# A minibinder against a bacterial four-helix bundle protein

Target, a four-helix bundle protein from bacteria: MTYKDLDVWKEARVLVKLVYENLANFPKDEIFALQSQIKRAAVSIPSNIAEGSGRNHRKDSLQFFYIARGSAYELETQLFLSLDLGFINEETLNLLLNQIEIVRKTLSGLINYYKSKLESN

Starting binder, 71 residues: SMTPEQRRQRAAEIVAEKYRANPSMTKQQIAALREDVFADFLSAGLLDVDDMLPYMDAVAEELKPLGVDMR

The predicted pose of the binder on its target:
């Protein structure tokens, strides 16, 4: 079984696709500011899941999964700021937050699995 | 009319070029740069999410001769 079979990997990829599909209409002057930061945070999630899954030591894996979790919080914050600034509406925010929550829950399960293996071994 | 493989290679070469311009970058900074370049290529429609893993492999191959192991 590879990380490609992980539910969290699949859900993180869905999140990236949803972000890119739903933020294409930001004002042009925000392409290099908030929109760019959102897209980078979204990409960071599956990137760090892949990095952590390729490690030989579970403690090293966890550090990457923690980075992925931090990126999910960063993305959530930036989406709320986007709503506050009028760059997205509530419908878009709720669509993306629903997918972030799926990723966060699944990632928490992965983190707990790795932590339990360190405690057993 | 570049192929997806050629676009992934171009993106990986950009990462290597930026590293050569600032070789004091840590592995963490290089990984962030790699993510930034991929996000730019996604925004331009030059790559998609399915390109992420072969792109990361291409970056690792470009950086290996420069003494950087992205393992």
């Amino acid at each position: 079984m590879t990380y490609k079979d992980l539910d969290v990997w699949k859900e993180a990829r869905v999140l990236v696709k949803l972000v890119y599909e739903n933020l294409a209409n930001f004002p042009k002057d925000e392409i290099f500011a908030l929109q760019s930061q959102i897209k980078r945070a979204a990409v960071s999630i599956p990137s760090n899941i892949a990095e952590g899954s390729g490690r030989n030591h579970r403690k090293d894996s966890l550090q990457f999964f923690y980075i992925a979790r931090g990126s999910a919080y960063e993305l959530e914050t930036q989406l709320f700021l986007s709503l506050d600034l009028g760059f997205i509406n509530e419908e878009t925010l709720n669509l993306l937050l629903n997918q972030i929550e799926i990723v966060r829950k699944t990632l928490s399960g992965l983190i707990n699995y790795y932590k339990s293996k360190l405690e057993s071994n | 009319s570049m192929t997806p493989e050629q676009r992934r290679q171009r993106a990986a070469e950009i990462v290597a070029e930026k590293y050569r311009a600032n070789p004091s970058m840590t592995k963490q900074q290089i990984a962030a740069l790699r993510e930034d370049v991929f996000a730019d290529f996604l925004s331009a429609g030059l790559l998609d999410v399915d390109d992420m893993l072969p792109y990361m492999d291409a970056v690792a191959e470009e950086l290996k001769p420069l003494g950087v192991d992205m393992r």

The site is mostly helical. The target offers nonpolar surface at Trp9, Val16, Tyr20, Val43 and Pro46, positive charges at Arg13, Lys17, Lys39, Arg40 and Arg55, and a negative charge at Glu51. The binder meets it with helix 2, helix 3 and its C-terminal loop.

Every structure and binding effect described here comes from computed models of the complex, and none is measured. Each mutant is made from, and compared with, the best design so far, called the baseline.

## Nonpolar side chains of helix 3

M52K is predicted to bind far worse. In the baseline, binder Met52 lies against target Trp9, Pro46 and Ser47, and with lysine there the binder can no longer be placed reliably. Lysine is about as long and flexible as methionine, so the likely problem is its charge, which is costly to bury beside tryptophan and proline rings.

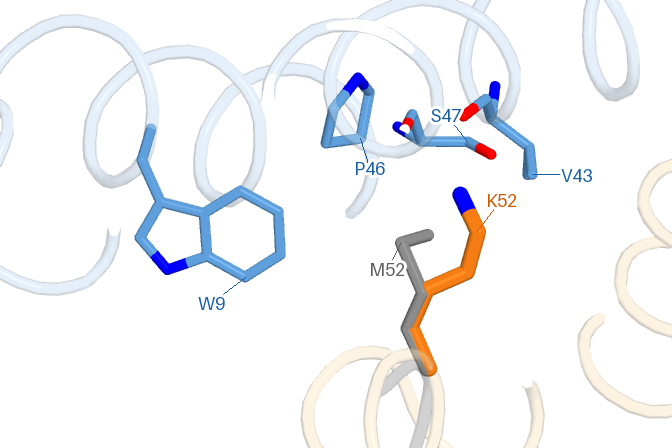
M52K laid onto the baseline's pose near target Trp9, Val43, Pro46 and Ser47, with the old side chain in gray, the new one in orange and target residues in blue. The close-ups each come from a single predicted structure, whose polar contacts are dashed; the discussion ignores those that don't recur across predictions.

L53D is expected to hurt badly. Binder Leu53 rests against target Tyr3, Lys4 and Trp9, whereas the mutant gives no trustworthy model of the complex. A short, charged aspartate probably cannot cover those aromatic rings as leucine does, even with a lysine nearby.

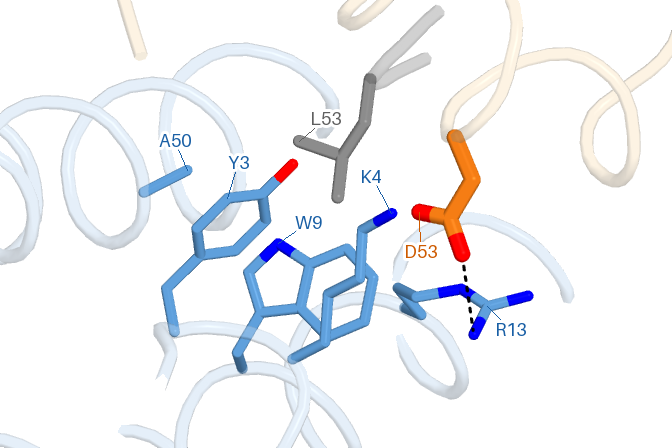
L53D beside target Tyr3, Lys4, Trp9, Arg13 and Ala50.

V49D is computed to be strongly unfavorable. Binder Val49 sits among target Arg13, Val16 and Lys17, and the substitution leaves the binding mode uncertain. An acid might seem to suit such basic neighbors, but arginine and lysine also have long hydrocarbon stems. Together with Val16, these plausibly form a nonpolar seat for the valine.

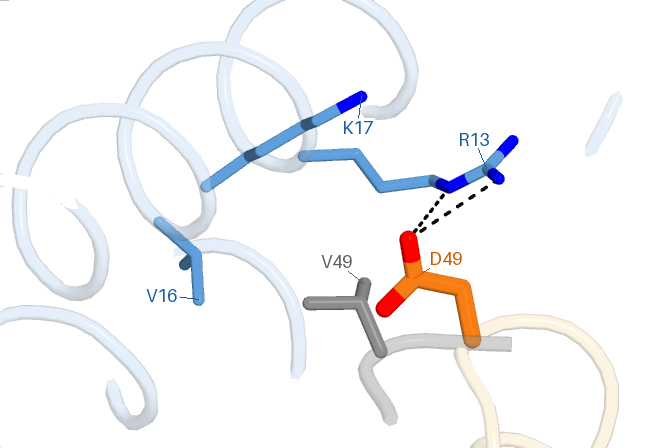
V49D among target Arg13, Val16 and Lys17.

## The middle of helix 2, with helix 3 and the tail

The mutant E35Q+A39E+L53V is predicted to bind much worse. Binder Glu35 normally touches target Val43, Ser44 and Ser47 and hydrogen-bonds to Ser47, while binder Ala39 makes a backbone hydrogen bond with target Tyr20. The substitutions move a negative charge along helix 2 and shorten the side chain facing target Trp9. No dependable complex emerges, and the loss cannot be assigned to any one change.

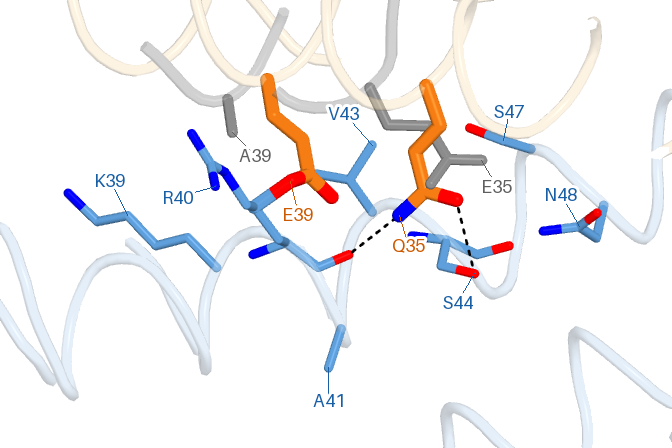
E35Q and A39E facing target Lys39, Arg40, Val43, Ser44, Ser47 and Asn48.

Combining A39G+M52L+L53D is expected to hurt severely. The binder's position becomes unclear, so neither the hydrogen bond to target Tyr20 nor the packing around target Trp9 can be followed. L53D is already very unfavorable alone and could be enough to explain this. Glycine tends to loosen a helix and leucine is less adaptable than methionine, but their effects here are not isolated.

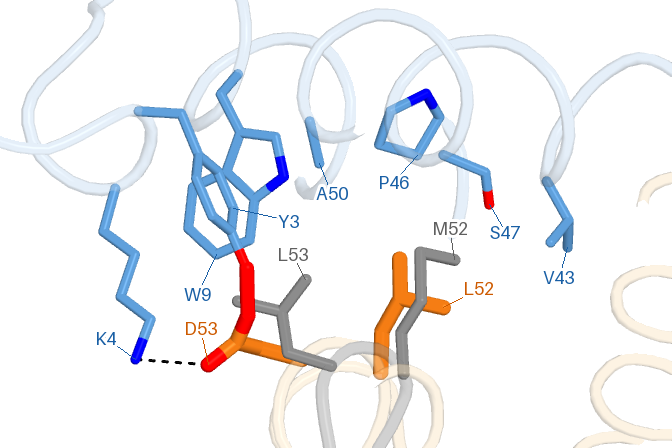
L53D and M52L near target Tyr3, Lys4, Trp9, Pro46 and Ser47.

With A39W+L42I+R71E, predicted binding is far worse. In the baseline, binder Ala39 and Leu42 both engage target Tyr20, and binder Arg71 has a backbone hydrogen bond with target Arg55. The mutant has no well-defined placement. Crowding by tryptophan, the different branching of isoleucine and the reversed charge on the tail are all possible causes.

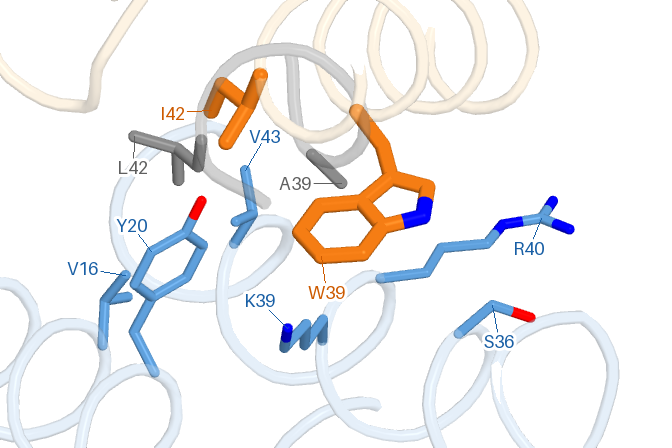
A39W and L42I beside target Val16, Tyr20, Lys39, Arg40 and Val43.

## Helix 3 beside target Arg13 and Lys17

V49F comes out as highly unfavorable in the computation. The valine's contacts with target Arg13, Val16 and Lys17 give way to an unresolved interface. Phenylalanine keeps the position nonpolar but is much larger. Taken with V49D, this suggests a seat that is selective for both size and polarity.

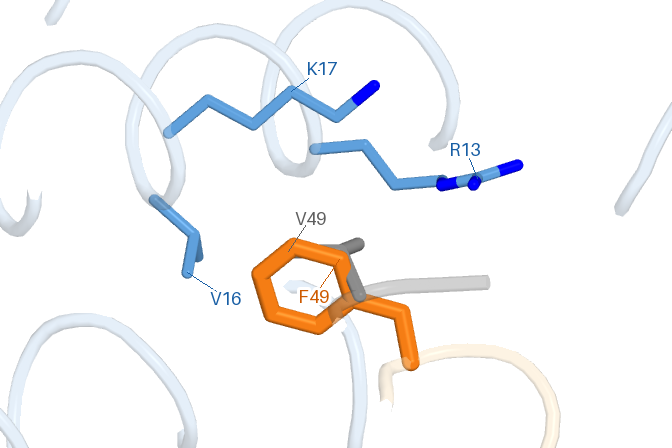
V49F among target Arg13, Val16 and Lys17.

D50G is predicted to bind worse. Binder Asp50 forms a salt bridge with target Arg13, which glycine cannot make, and the mutant's docking is doubtful. The missing charge pair is a likely cause, perhaps along with added flexibility in helix 3. The starting design remains the baseline.

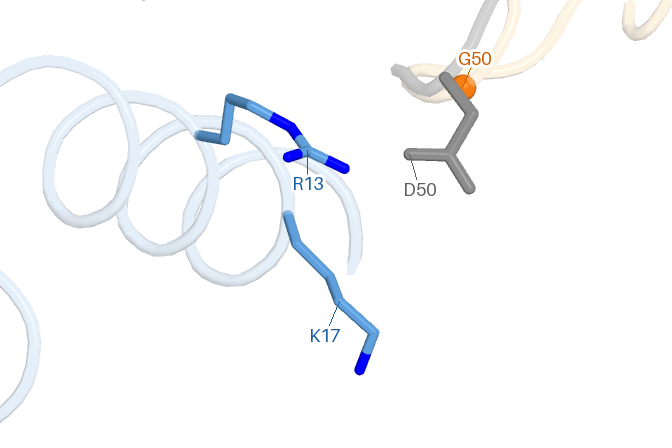
D50G next to target Arg13 and Lys17.

## The rim of the site

Q28R is expected to help, and it becomes the new baseline. Binder Gln28, early in helix 2, has no consistent contact with the target, while arginine reaches just far enough to graze target Ile67. The longer side chain may extend the interface a little, but so light a touch does not fully explain the gain.

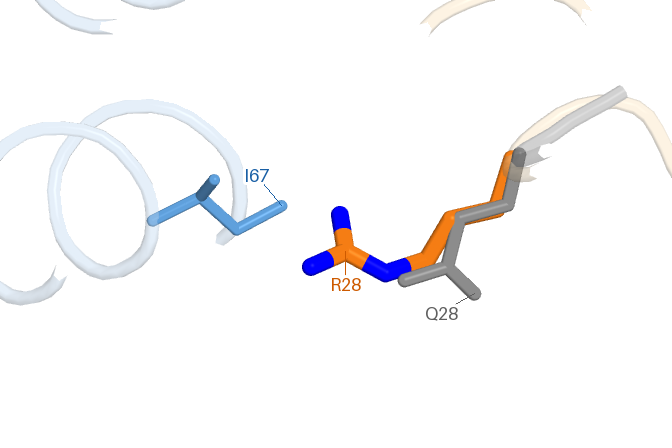
Q28R near target Ile67.

On that background, L53I+M56Y+M70W is computed to be very unfavorable and is dropped. In this baseline, binder Leu53 lies against target Trp9, binder Met56 meets target Ala50, and binder Met70 makes the backbone hydrogen bond with target Arg55. The mutant yields no credible arrangement of the two chains. Rigid aromatic rings may not fit where flexible methionines do, although the isoleucine could also be responsible.

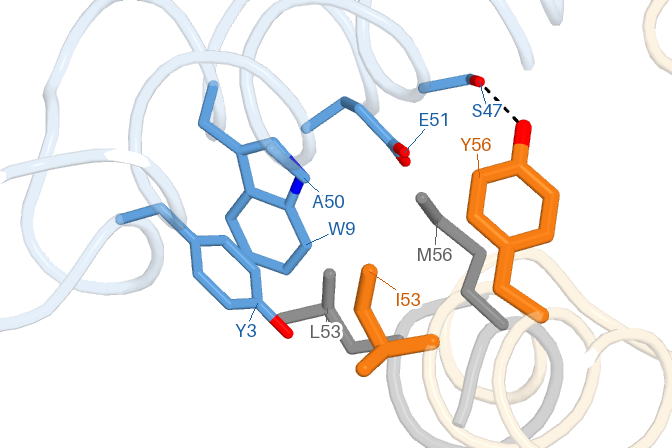
L53I and M56Y beside target Tyr3, Trp9, Ser47, Ala50 and Glu51.

## Helix 2 against target Lys39 and Arg40

A39Y is predicted to bind worse, so the baseline keeps its alanine. That residue has a backbone hydrogen bond with target Tyr20, and the model with tyrosine is too uncertain to show new contacts. A large ring may be hard to accommodate among the neighbors it has in this design.

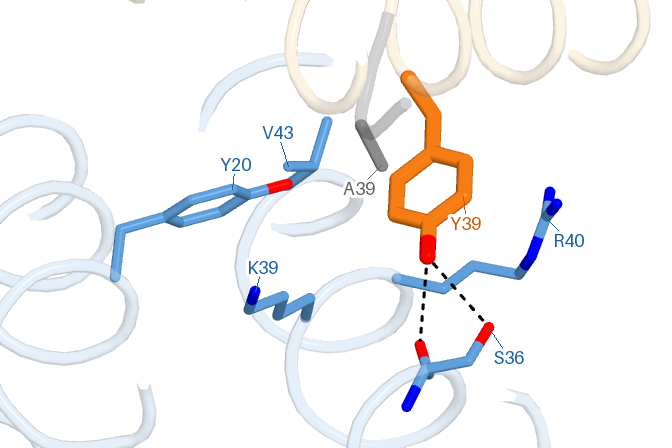
A39Y among target Tyr20, Ser36, Lys39, Arg40 and Val43.

A32R is computed to be favorable and is carried forward with Q28R. Binder Ala32 has no regular partner on the target, and the new arginine sits near target Arg40, where the two positive charges would ordinarily repel. That contact does not explain the result. Elsewhere, binder Ala39 gains packing against target Lys39, and binder Met56 gains packing against target Ser47 as binder Glu35 loses it. A small adjustment of the whole interface may be the source of the benefit.

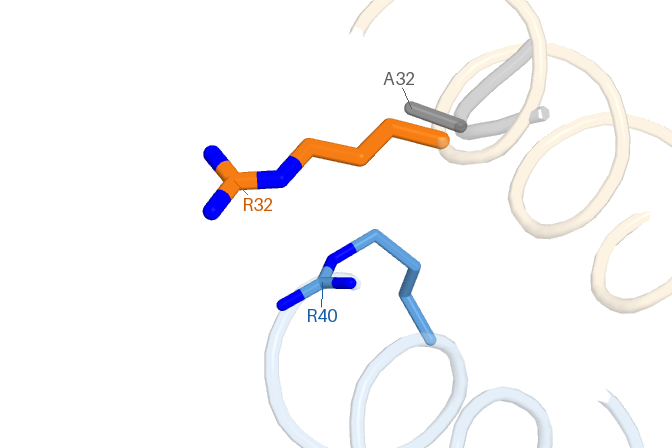
A32R next to target Arg40.

The mutant A39Y+S43D+L47F is predicted to bind far better, and all three substitutions enter the baseline. Binder Tyr39 now lies across target Lys39, Arg40 and Val43, where alanine touches Lys39 and hydrogen-bonds to Tyr20. Binder Asp43 turns the serine's hydrogen bond with target Lys39 into a salt bridge. Binder position 47, in a loop, makes no lasting target contact as either leucine or phenylalanine.

Other contacts along helix 2 shift too. Binder Ala31 meets target Glu51, and binder Glu35 gains packing and a hydrogen bond at target Ser47 while giving up its Val43 contact and its hydrogen bond to Ser44. Binder Asp36 loses its packing against target Arg40 but keeps the salt bridge.

Since A39Y alone is unfavorable on the earlier baseline, its value appears to depend on context. Binder Asp43 may hold target Lys39 in a position that suits the ring, but binder Arg32 and Phe47 are also new since then, and no single substitution can take the credit.

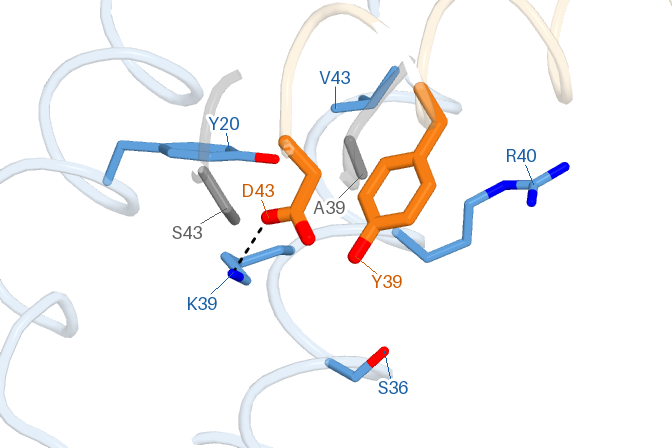
A39Y and S43D facing target Tyr20, Ser36, Lys39, Arg40 and Val43.

D36K is expected to hurt greatly. The salt bridge from binder Asp36 to target Arg40 disappears, and lysine finds no stable partner. Binder Glu35 also loses the salt bridge it has with Arg40 in the baseline, and binder Arg32 no longer sits near that residue. The acids probably hold Arg40 jointly, so reversing one charge disturbs the whole cluster.

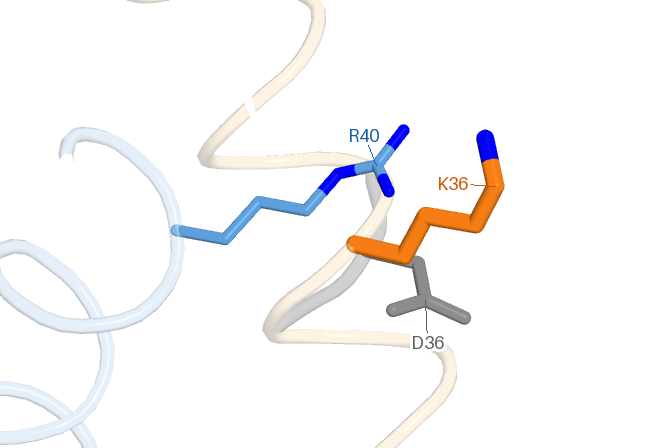
D36K next to target Arg40.

## Across the target's basic patches

For D50Y, the prediction is much worse binding. In the current baseline, binder Asp50 forms salt bridges with both target Arg13 and Lys17, and with tyrosine the complex is poorly determined. Both tiny glycine and bulky tyrosine are unfavorable here, which points to the negative charge as the feature that matters.

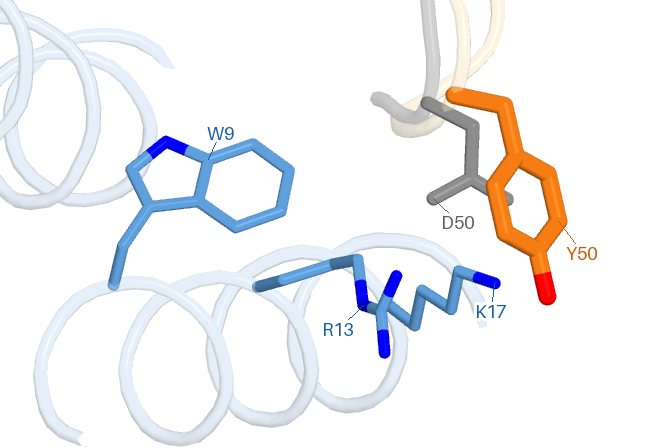
D50Y laid onto the baseline's pose near target Trp9, Arg13 and Lys17.

R28A+Y39A+R71Q is computed to be strongly unfavorable. Binder position 28 loses its light contacts with target Gln63, Phe64 and Ile67. Binder Ala39 recovers the backbone hydrogen bond with target Tyr20 but lacks the tyrosine's packing across Lys39, Arg40 and Val43. Binder Gln71 brushes only target Arg55, where arginine also brushes Gly54 and Asn56.

Binder Glu35 also loses its links to target Arg40 and Ser47, and binder Met56 replaces Ala31 against target Glu51. Removing the tyrosine is the largest direct change in packing and a plausible main cause, though this mutant does not isolate it.

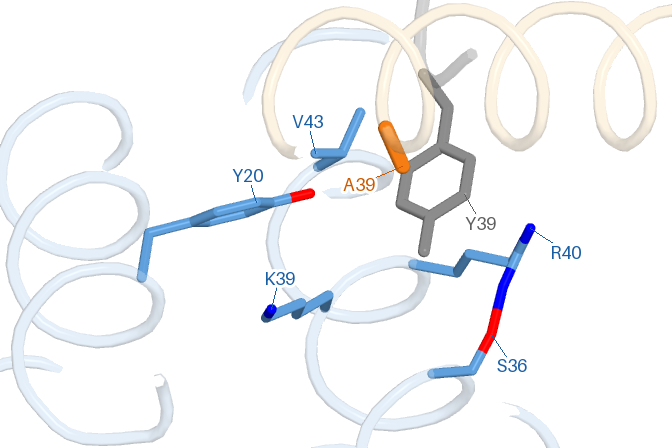
Y39A among target Tyr20, Ser36, Lys39, Arg40 and Val43.

K27E is predicted to bind worse and is not kept. Binder Lys27 only skims target Arg55, whereas glutamate forms a salt bridge with it. However, the backbone hydrogen bond between binder Met70 and that arginine is lost. The new acid may draw Arg55 away from the binder's tail, at a cost greater than the salt bridge repays.

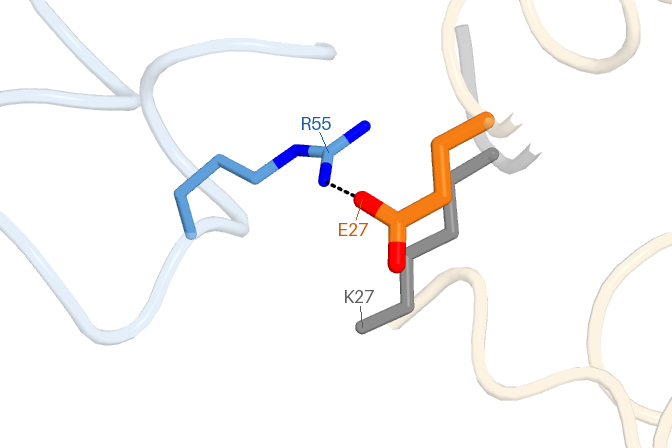
K27E next to target Arg55.

## The whole interface

The best design is Q28R+A32R+A39Y+S43D+L47F. It is predicted to bind far better than the start, and its interface is modelled with confidence.

Final binder: SMTPEQRRQRAAEIVAEKYRANPSMTKRQIARLREDVFYDFLDAGLFDVDDMLPYMDAVAEELKPLGVDMR

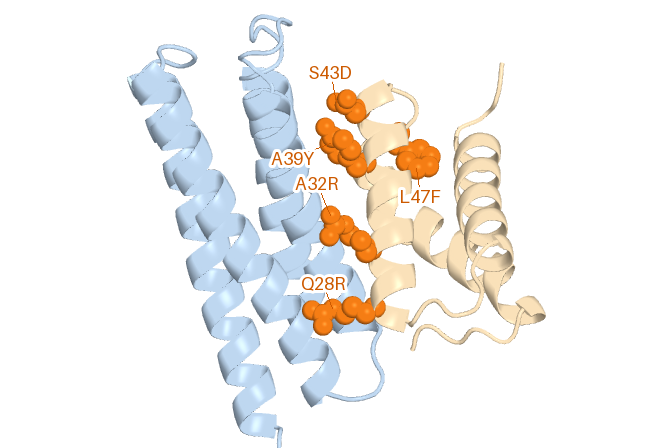
The final complex, with the target in pale blue, the binder in pale orange and the side chains that differ from the start as orange spheres.

On binder helix 3, the predictions favor nonpolar side chains of modest size: Val49 among target Arg13, Val16 and Lys17, and Met52 and Leu53 around target Trp9. Next to them, they favor an acid at binder position 50 to pair with target Arg13 and Lys17.

On helix 2, they favor acids facing the target's basic residues, with binder Glu35 and Asp36 at target Arg40 and binder Asp43 at target Lys39. Binder Tyr39 covers target Lys39, Arg40 and Val43, but among these mutants it is favored only alongside binder Arg32, Asp43 and Phe47. Arginines at binder positions 28 and 32 are also expected to help, for less clear reasons.

The predictions argue against charge at binder positions 49, 52 and 53, a large ring at 49, and loss of the acid at 36 or 50. They also disfavor an acid at binder position 27, where a new salt bridge comes with the loss of the tail's hydrogen bond to target Arg55.